Mutating an antibody against a molybdopterin synthase sulfur carrier subunit

The target is the sulfur carrier subunit of molybdopterin synthase from a bacterium of the Terrabacteria group, a small protein that delivers sulfur during molybdenum cofactor synthesis. The sequence shown may be just one domain of it.

Target: MASRILKAVITHEMRPHRPMKIAIKLFAGLRDRAGTGDLSVELPEGATVRDAIEAAQHNAPKKWAAPTSLMAAVNNEYVEFTDTVADGDELALIPPVSGG

The binder is an antibody Fv, with a heavy chain (HC) and a light chain (LC).

Starting design: VH: DVQLQESGPSLVKPSQTLSLTCSVTGDSFSRYRLSWIRKFPGNRLEYMGYVNGRGYTYYNPSLKSRISITRDTSKNQYYLDLNSVTTEDTATYYCANLLLGYWGQGTLVTVSA VL: DIVLTQSPATLSVTPGNSVSLSCRASQSVSNYLHWYQQKSHESPRLLIKYANTLMSGIPSRFSGSGSGTDFTLSINSVETEDFGMYFCQQSYADPYTFGGGTKLEIK

Computed backbone of the complex, before any changes:
């Protein structure tokens, strides 16, 4: 699933269907590690939050790994990684506040 | 603060439908995933399924077409229906949001003739 | 389904000693592994999320480690209130699954 979706996003091999566009916002140390605080990814219909995170990791200027306590919010609502995303969604990736 | 509470019958006969309600108080929950989990005798936990903030549902394949999860966002209530129950469905049923760690108190449902 | 195997099934310990509880996944779940405590007649209580993030209000004697397939919950200097069941749970893929549990009991 995720690998096939990432290939489709990267190569634009998706069939004539219009792909979903998801805005990714990276906060705090994630911004620095990824090399940007803002990305846009294209994903097929039915893609999940985890698929969007993986696409963001692939598309970022710097290679970055998700921190141990990454939280995700879609349109300011906390979501679980198996939740689907929709065209035009804004996905915020929020690292933990603790210095622990 | 958010609180979850399950309600419904404690005894259901085989072949009937088990119907439970999860009532949520303390804040609107319409944008969050509401999951149902059950705990069998012997401490085995099973994730049954969810309805998410967009109204999409997911059902564990182990329950196939027997399960239905619905919601009434105006009442801040969520519903579990499990059809054609057998004694193997005897368990304590919980509603929860696992991401935030909110769980109801659980309700024991016994399936017995 | 991703199978989570917890060991040992039962762990007997004298209060004041430290213990480690194991959870092994049948495939990588990255860091999407969470730990719960459940005492008799209570709902599960989330202790650790994402392998190692301690939830607010949980004593610092609890800690989690691991990634991928091998995870550990550690309790430094066990207290009498810690006895009960411990479950791991993965949120990497639907359906979410739980481990079979480790019973922590007084020696």
């Amino acid at each position: 699933m995720a690998s096939r979706i990432l290939k489709a996003v990267i190569t634009h091999e998706m069939r004539p269907h219009r792909p979903m566009k998801i805005a990714i916002k990276l906060f705090a140390g994630l911004r620095d590690r990824a090399g940007t605080g803002d990305l846009s990814v294209e994903l097929p219909e039915g893609a999940t939050v985890r698929d969007a995170i993986e696409a963001a990791q692939h598309n970022a200027p710097k290679k970055w790994a998700a921190p141990t306590s990454l939280m995700a919010a879609v349109n300011n609502e906390y979501v679980e990684f198996t939740d689907t995303v929709a065209d035009g969604d804004e996905l915020a990736l929020i690292p933990p506040v603790s210095g622990g | 603060d958010v609180q979850l509470q399950e309600s419904g019958p404690s005894l259901v006969k085989p072949s009937q439908t088990l119907s439970l309600t999860c009532s949520v108080t303390g804040d609107s929950f319409s944008r969050y995933r509401l999951s149902w989990i059950r705990k069998f005798p012997g401490n085995r936990l099973e994730y049954m399924g969810y309805v998410n903030g967009r109204g999409y549902t997911y059902y564990n394949p182990s329950l196939k077409s027997r399960i239905s999860i619905t919601r009434d966002t105006s009442k801040n209530q969520y519903y579990l229906d499990l059809n054609s129950v057998t004694t193997e469905d005897t368990a304590t049923y919980y509603c929860a949001n696992l991401l935030l760690g909110y769980w109801g108190q659980g309700t024991l449902v016994t399936v017995s003739a | 389904d991703i199978v989570l195997t917890q060991s040992p099934a039962t762990l007997s310990v004298t209060p004041g000693n430290s213990v480690s509880l194991s959870c092994r996944a049948s495939q990588s779940v990255s860091n999407y592994l969470h730990w719960y405590q459940q005492k008799s007649h209570e709902s599960p209580r989330l202790l650790i999320k994402y392998a190692n993030t301690l939830m607010s209000g949980i004593p610092s004697r609890f800690s989690g480690s691991g990634s991928g397939t091998d995870f550990t919950l550690s309790i430094n200097s066990v207290e009498t209130e810690d006895f009960g069941m411990y479950f791991c749970q993965q949120s990497y893929a639907d359906p979410y699954t739980f481990g079979g549990g480790t019973k922590l009991e007084i020696k």

The site is mostly loops. It centers on the target's stretch from P67 to D89, which mixes acidic residues (E77, E80, D83, D89) with hydrophobic and aromatic ones (L70, M71, Y78, F81). The helical R50 and the C-terminal tail also border it.

Numbering runs sequentially along each chain, with no antibody scheme applied. Binder residues carry HC or LC, and residues without a chain label belong to the target. Every structure here is a model, and every verdict on binding is a prediction from that model, not a measurement. Each design mutates the incumbent, meaning the best design so far, and is compared with it.

1. What does HC Y32N do to the starting design? This CDR-H1 tyrosine only grazes the target's Y78. The mutant is predicted to bind more tightly and becomes the incumbent. The asparagine is just as marginal against Y78, but HC L99 gains a backbone hydrogen bond to E80. Removing a bulky, underused ring may let the neighboring CDR-H3 settle against the target.

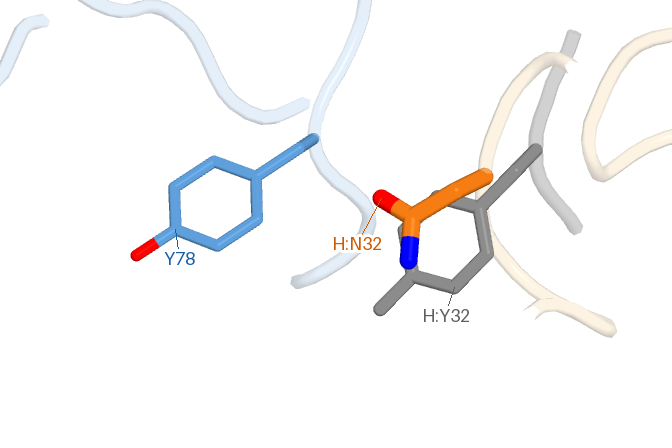
HC Y32N beside the target's Y78, with the old side chain in gray, the new one in orange and target residues in blue. Each close-up shows one of several predicted models, with close polar atoms joined by dashes; the text counts only contacts that most of the models share.

2. How does HC L99T fare in CDR-H3? The leucine rests against M71 and E80, and its backbone bonds to E80. The mutation is expected to help, and it is carried forward. Threonine gives up M71 but keeps the backbone bond and adds a side-chain hydrogen bond to E80. Nearby, HC L100 meets Y78, LC Y50 bonds to the L70 backbone and LC T53 leans on S69, while HC R33 loses its salt bridge to E80. A small hydroxyl-bearing residue probably suits this carboxylate better than a greasy one.

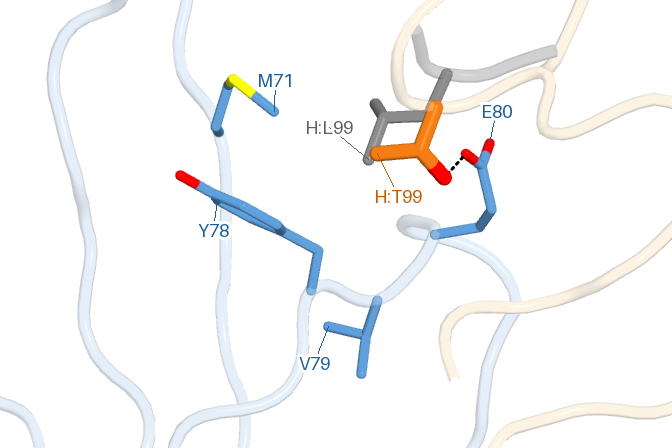
HC L99T with the target's M71, Y78, V79 and E80.

3. What happens with LC Y96G? This CDR-L3 tyrosine lies against E80 and hydrogen-bonds to it. The design is expected to be a weaker binder, so the incumbent stays. Glycine makes no steady contact with the target, and LC T53 stops nestling against S69. The likely cost is an E80 left with less cover and without its phenolic partner.

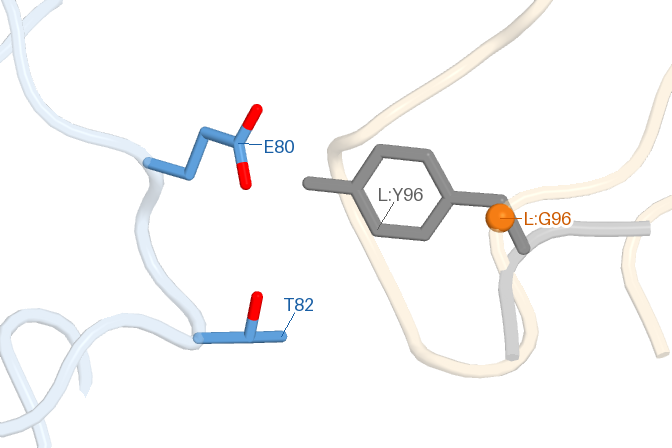
LC Y96G with the target's E80 and T82.

4. What about LC D94N, two positions back along that loop? The aspartate sits against T82 and hydrogen-bonds to it. Swapping acid for amide is predicted to be strongly deleterious, and the design is dropped. Asparagine hardly reaches T82, which bonds to LC Y96 instead. The hydrogen bonds from HC N52 to D83 and from LC T53 to S69 also vanish. The two side chains are nearly the same size, so the charged carboxylate, a stronger hydrogen-bond acceptor, is probably what matters.

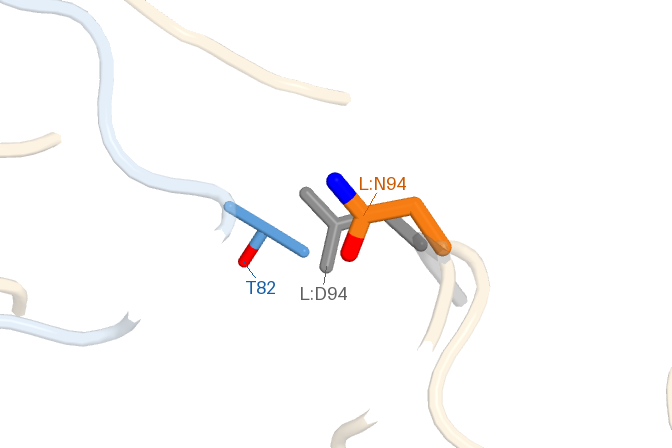
LC D94N beside the target's T82.

5. What comes of the pair HC L100D/LC Y50D? The CDR-H3 leucine contacts Y78, while the CDR-L2 tyrosine covers S69 and bonds to the L70 backbone. This design is predicted to bind far more weakly and is discarded. The model cannot place the antibody with confidence, so there are no new contacts to read. Trading two large, uncharged side chains for acids on an already acidic face is a plausible cause, but the blame cannot be assigned to either one.

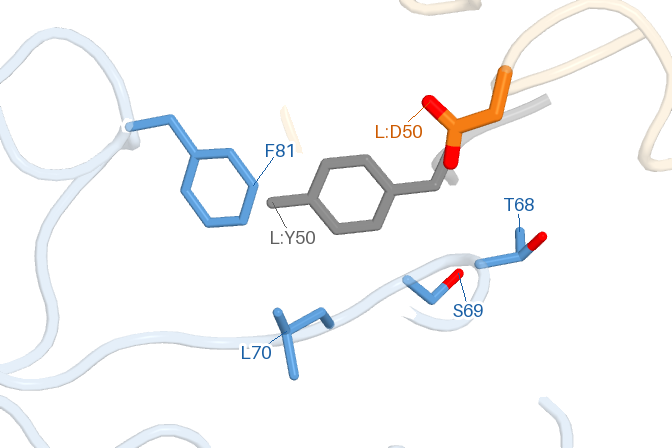
The LC Y50D half of the pair, with the target's T68, S69, L70 and F81.

6. How does HC R31S compare? In the incumbent, this CDR-H1 arginine lies along E77 and forms a salt bridge with it. The mutation is predicted to be neutral and is not kept. Serine only brushes Y78, but the backbones of HC S30 and HC N32 now hydrogen-bond to the Y78 backbone, and HC N32 meets E77. HC N52 loses its bond to D83. The new loop contacts may offset the losses, or the salt bridge may have been worth little.

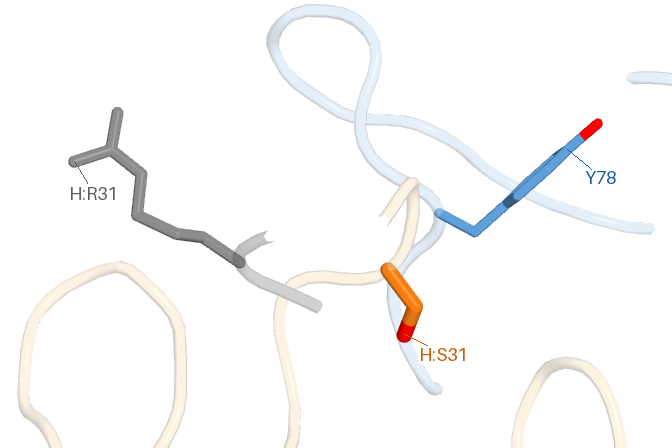
HC R31S near the target's Y78, with the old binder laid onto the new pose.

7. What is the effect of LC Y50F? The tyrosine sits over S69 and hydrogen-bonds to the L70 backbone, and the mutation removes only its hydroxyl. The result is expected to be a stronger binder and takes over as incumbent. Phenylalanine contacts S69, L70 and F81, while HC T99 gains contact with Y78 and LC T53 with P96. Freed from satisfying a hydroxyl, the ring can apparently sit more snugly on this largely nonpolar patch, which seems to outweigh the lost bond.

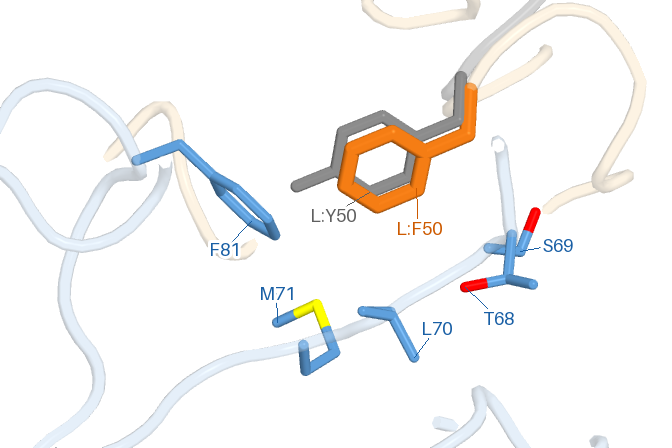
LC Y50F with the target's T68, S69, L70, M71 and F81.

8. Where does HC R31G leave the design? The arginine now rests against E77 without a salt bridge. Predicted binding is about the same, and the incumbent stands. Glycine just skims E77 and Y78. Since serine was also tolerated here, this side chain probably contributes little.

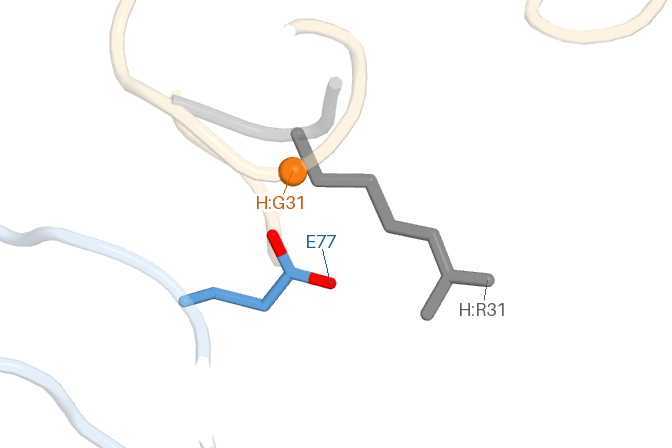
HC R31G beside the target's E77.

9. What follows from LC Y32L? This CDR-L1 tyrosine touches both R50 and F81 on the target. The mutation is expected to hurt a great deal, and this design is set aside. Leucine keeps F81 but loses R50, the antibody shifts its pose, and LC T53 comes away from P96. In this setting, the ring spanning R50 and F81 may help hold the light chain in position.

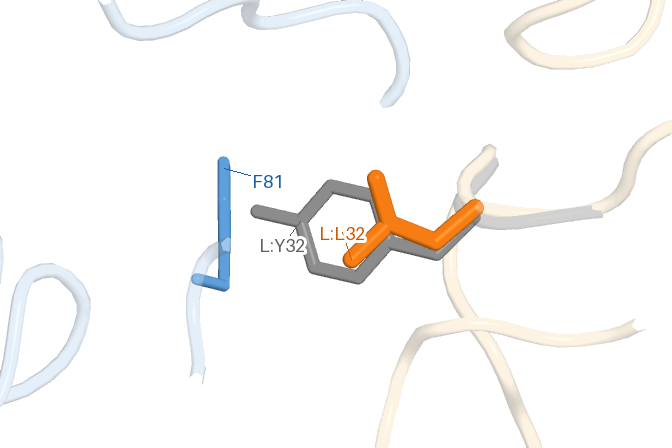
LC Y32L near the target's F81, with the old binder laid onto the new pose.

10. And LC Y92F? This CDR-L3 tyrosine lies against the target's R50 and hydrogen-bonds to it through both backbone and side chain. The design is predicted to bind about as well as the incumbent, which stays. Phenylalanine retains the ring contact and the backbone bond, giving up only the hydroxyl's bond. That bond appears dispensable, perhaps because water competes for it.

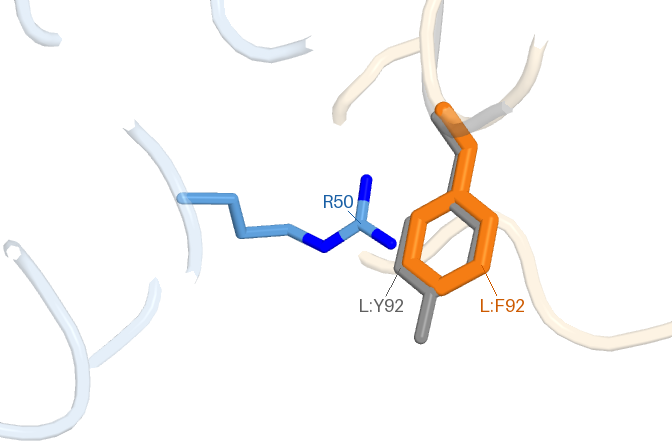
LC Y92F beside the target's R50.

11. What do the last two mutations do together, as LC Y32L/Y92F? Both tyrosines touch R50 in the incumbent, with LC Y32 also reaching F81 and LC Y92 supplying hydrogen bonds. The pair is predicted to be beneficial, and both mutations enter the incumbent. Each new residue behaves as it did alone: leucine contacts F81, and phenylalanine holds R50 by ring and backbone. This time, though, LC F50 leaves F81 and picks up M71 and P96. The two substitutions may jointly allow the light chain to reseat, but the contacts do not fully explain why a costly mutation and a neutral one add up to a predicted gain.

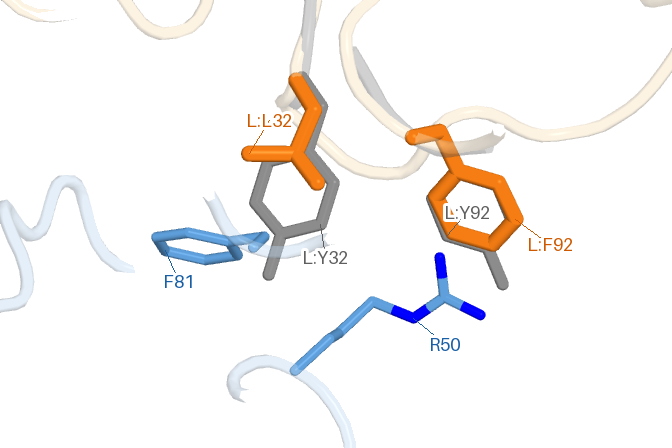
LC Y32L/Y92F with the target's R50 and F81.

12. What does HC N32H change? By now the asparagine hydrogen-bonds to the Y78 backbone. The mutation is expected neither to help nor to hurt, so asparagine remains. Histidine replaces the bond with contact against Y78, seemingly an even trade. It is smaller than the original tyrosine, which fits the idea that this position prefers modest bulk.

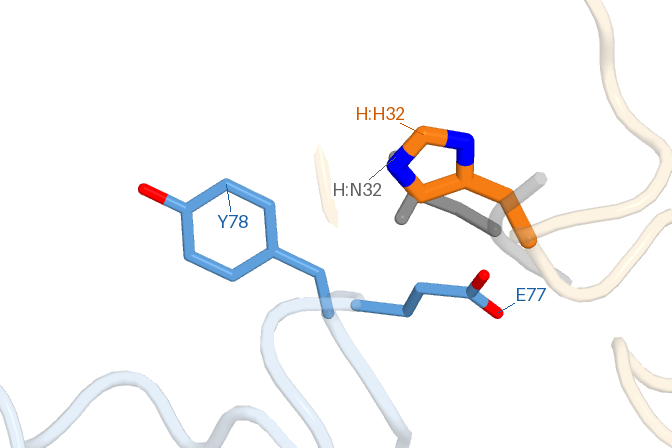
HC N32H with the target's E77 and Y78.

13. How does HC R54L play out in CDR-H2? The arginine forms a salt bridge with D89. This design is expected to be a much weaker binder and goes no further. Leucine scarcely meets A86, and the pose moves. HC R31 takes over the salt bridge to D89, HC Y56 meets T84 and HC T99 meets V79. However, HC R33 loses its contact with E80, HC T99 its backbone bond to E80, and HC N52 its bond to D83. The original salt bridge probably keeps the heavy chain in register with the acidic loop.

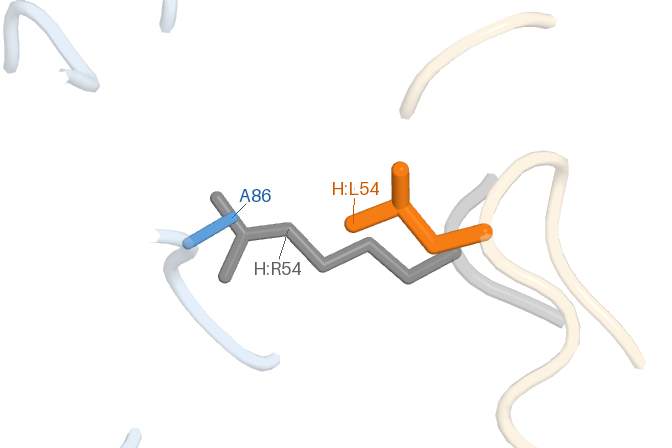
HC R54L near the target's A86, with the old binder laid onto the new pose.

14. What is the result of LC F50G? The ring currently contacts S69, L70, M71 and P96. The mutant is predicted to bind more weakly, and phenylalanine stays. Glycine is left on the fringe of T68 and S69. LC N52 gains a hydrogen bond and contact with T68, and LC T53 trades its P96 contact for one with S69, while LC N31 loses its hold on P67 and the T68 backbone. These small polar residues apparently cannot replace a ring covering a hydrophobic patch.

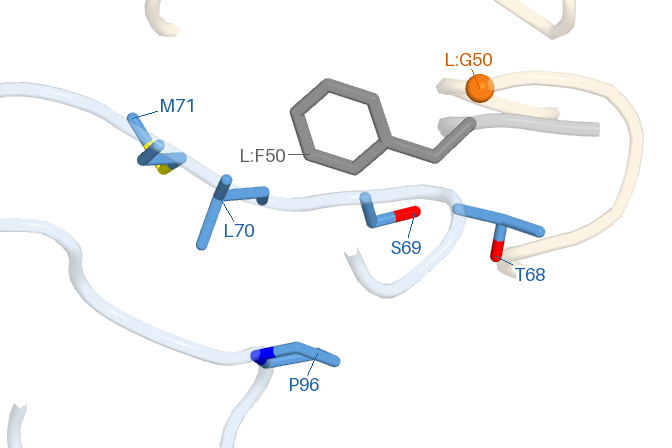
LC F50G with the target's T68, S69, L70, M71 and P96.

15. How about LC T53S? This CDR-L2 threonine hydrogen-bonds to S69 and touches P96. The mutation is predicted to be neutral and is not adopted. Serine preserves the bond and loses the P96 contact, suggesting that the methyl group adds little.

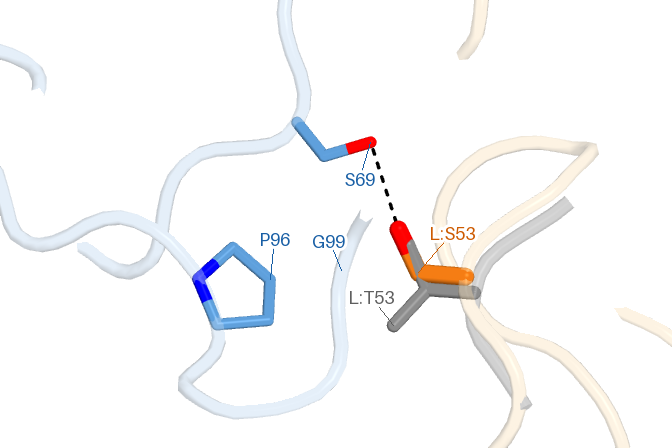
LC T53S with the target's S69, P96 and G99.

16. What does LC L54H do next door? The leucine makes only glancing contact with S98 and G99 in the target's tail. No real change in binding is expected, and the incumbent holds. Histidine has no lasting contact with the target, so this position is probably too peripheral to matter much.

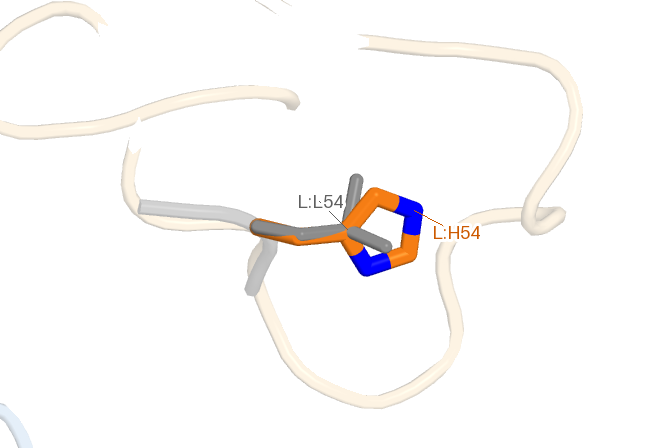
LC L54H, with no target residue close enough to be drawn.

17. How does the pair LC L32G/Y96N fare? The leucine contacts F81, and the tyrosine lies against E80 and bonds to it. Together the mutations are predicted to be severely deleterious, and neither is kept. The model finds no reliable placement for the antibody. Shrinking both side chains likely strips support from two adjacent target residues. Losing LC Y96 was already costly in design 3, but this pair does not reveal each mutation's share.

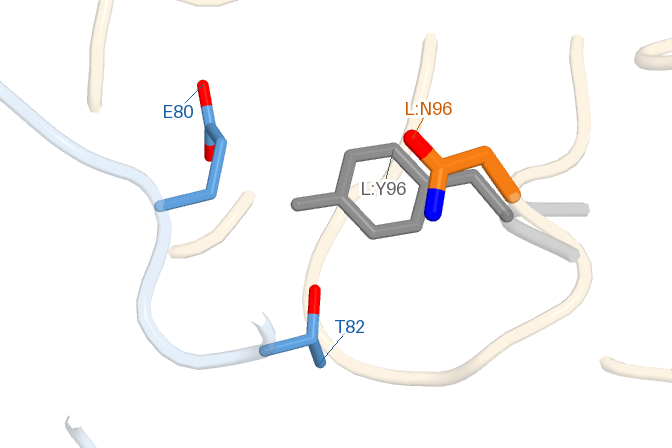
The LC Y96N half of the pair, with the target's E80 and T82.

18. What happens when LC F50Y restores the original tyrosine? The phenylalanine sits among S69, L70, M71 and P96. The reversion is expected to hurt badly and is rejected. Tyrosine retains only M71, and its earlier bond to the L70 backbone does not return. HC N52 loses its bond to D83, HC L100 leaves Y78, and LC N31 leaves P67. In line with design 7, the hydroxyl seems to fit this patch poorly, and here it may unseat both chains.

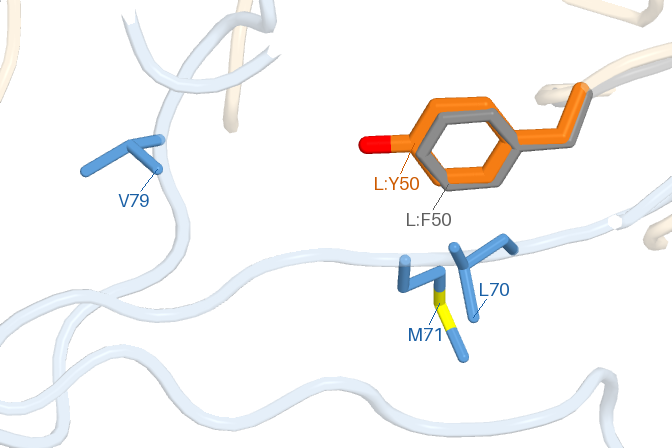
LC F50Y with the target's L70, M71 and V79, with the old binder laid onto the new pose.

The best design overall is design 11, which carries HC Y32N/L99T and LC Y32L/Y50F/Y92F. It is predicted to bind far more tightly than the starting antibody, and its interface is modeled with confidence.

Final design: VH: DVQLQESGPSLVKPSQTLSLTCSVTGDSFSRNRLSWIRKFPGNRLEYMGYVNGRGYTYYNPSLKSRISITRDTSKNQYYLDLNSVTTEDTATYYCANLTLGYWGQGTLVTVSA VL: DIVLTQSPATLSVTPGNSVSLSCRASQSVSNLLHWYQQKSHESPRLLIKFANTLMSGIPSRFSGSGSGTDFTLSINSVETEDFGMYFCQQSFADPYTFGGGTKLEIK

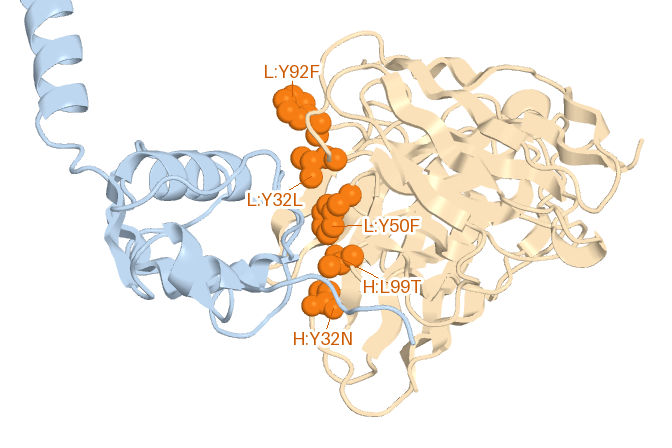
The whole final complex, with the target in pale blue, the binder in pale orange and the side chains that differ from the start as orange spheres.

So what does this target want from a binder? Along its acidic loop, the predictions favor well-placed polar partners: a small hydroxyl residue at HC 99 and a tyrosine at LC 96 for E80, an aspartate at LC 94 for T82, and an arginine at HC 54 for D89. HC R33 and HC N52 also engage D83 in the final model, though neither was mutated. Beside Y78, asparagine or histidine does well at HC 32.

On the hydrophobic side, the predictions favor phenylalanine at LC 50, over L70, M71 and P96. They also favor leucine at LC 32 against F81, but only when paired with phenylalanine at LC 92 against R50, so those two positions should be judged together. HC 31, LC 53 and LC 54 tolerate the substitutions tried.

The changes to avoid, by these predictions, are tyrosine or glycine at LC 50, shrinking LC Y96, removing the charge from LC D94 or HC R54, and placing acids at HC 100 and LC 50 together.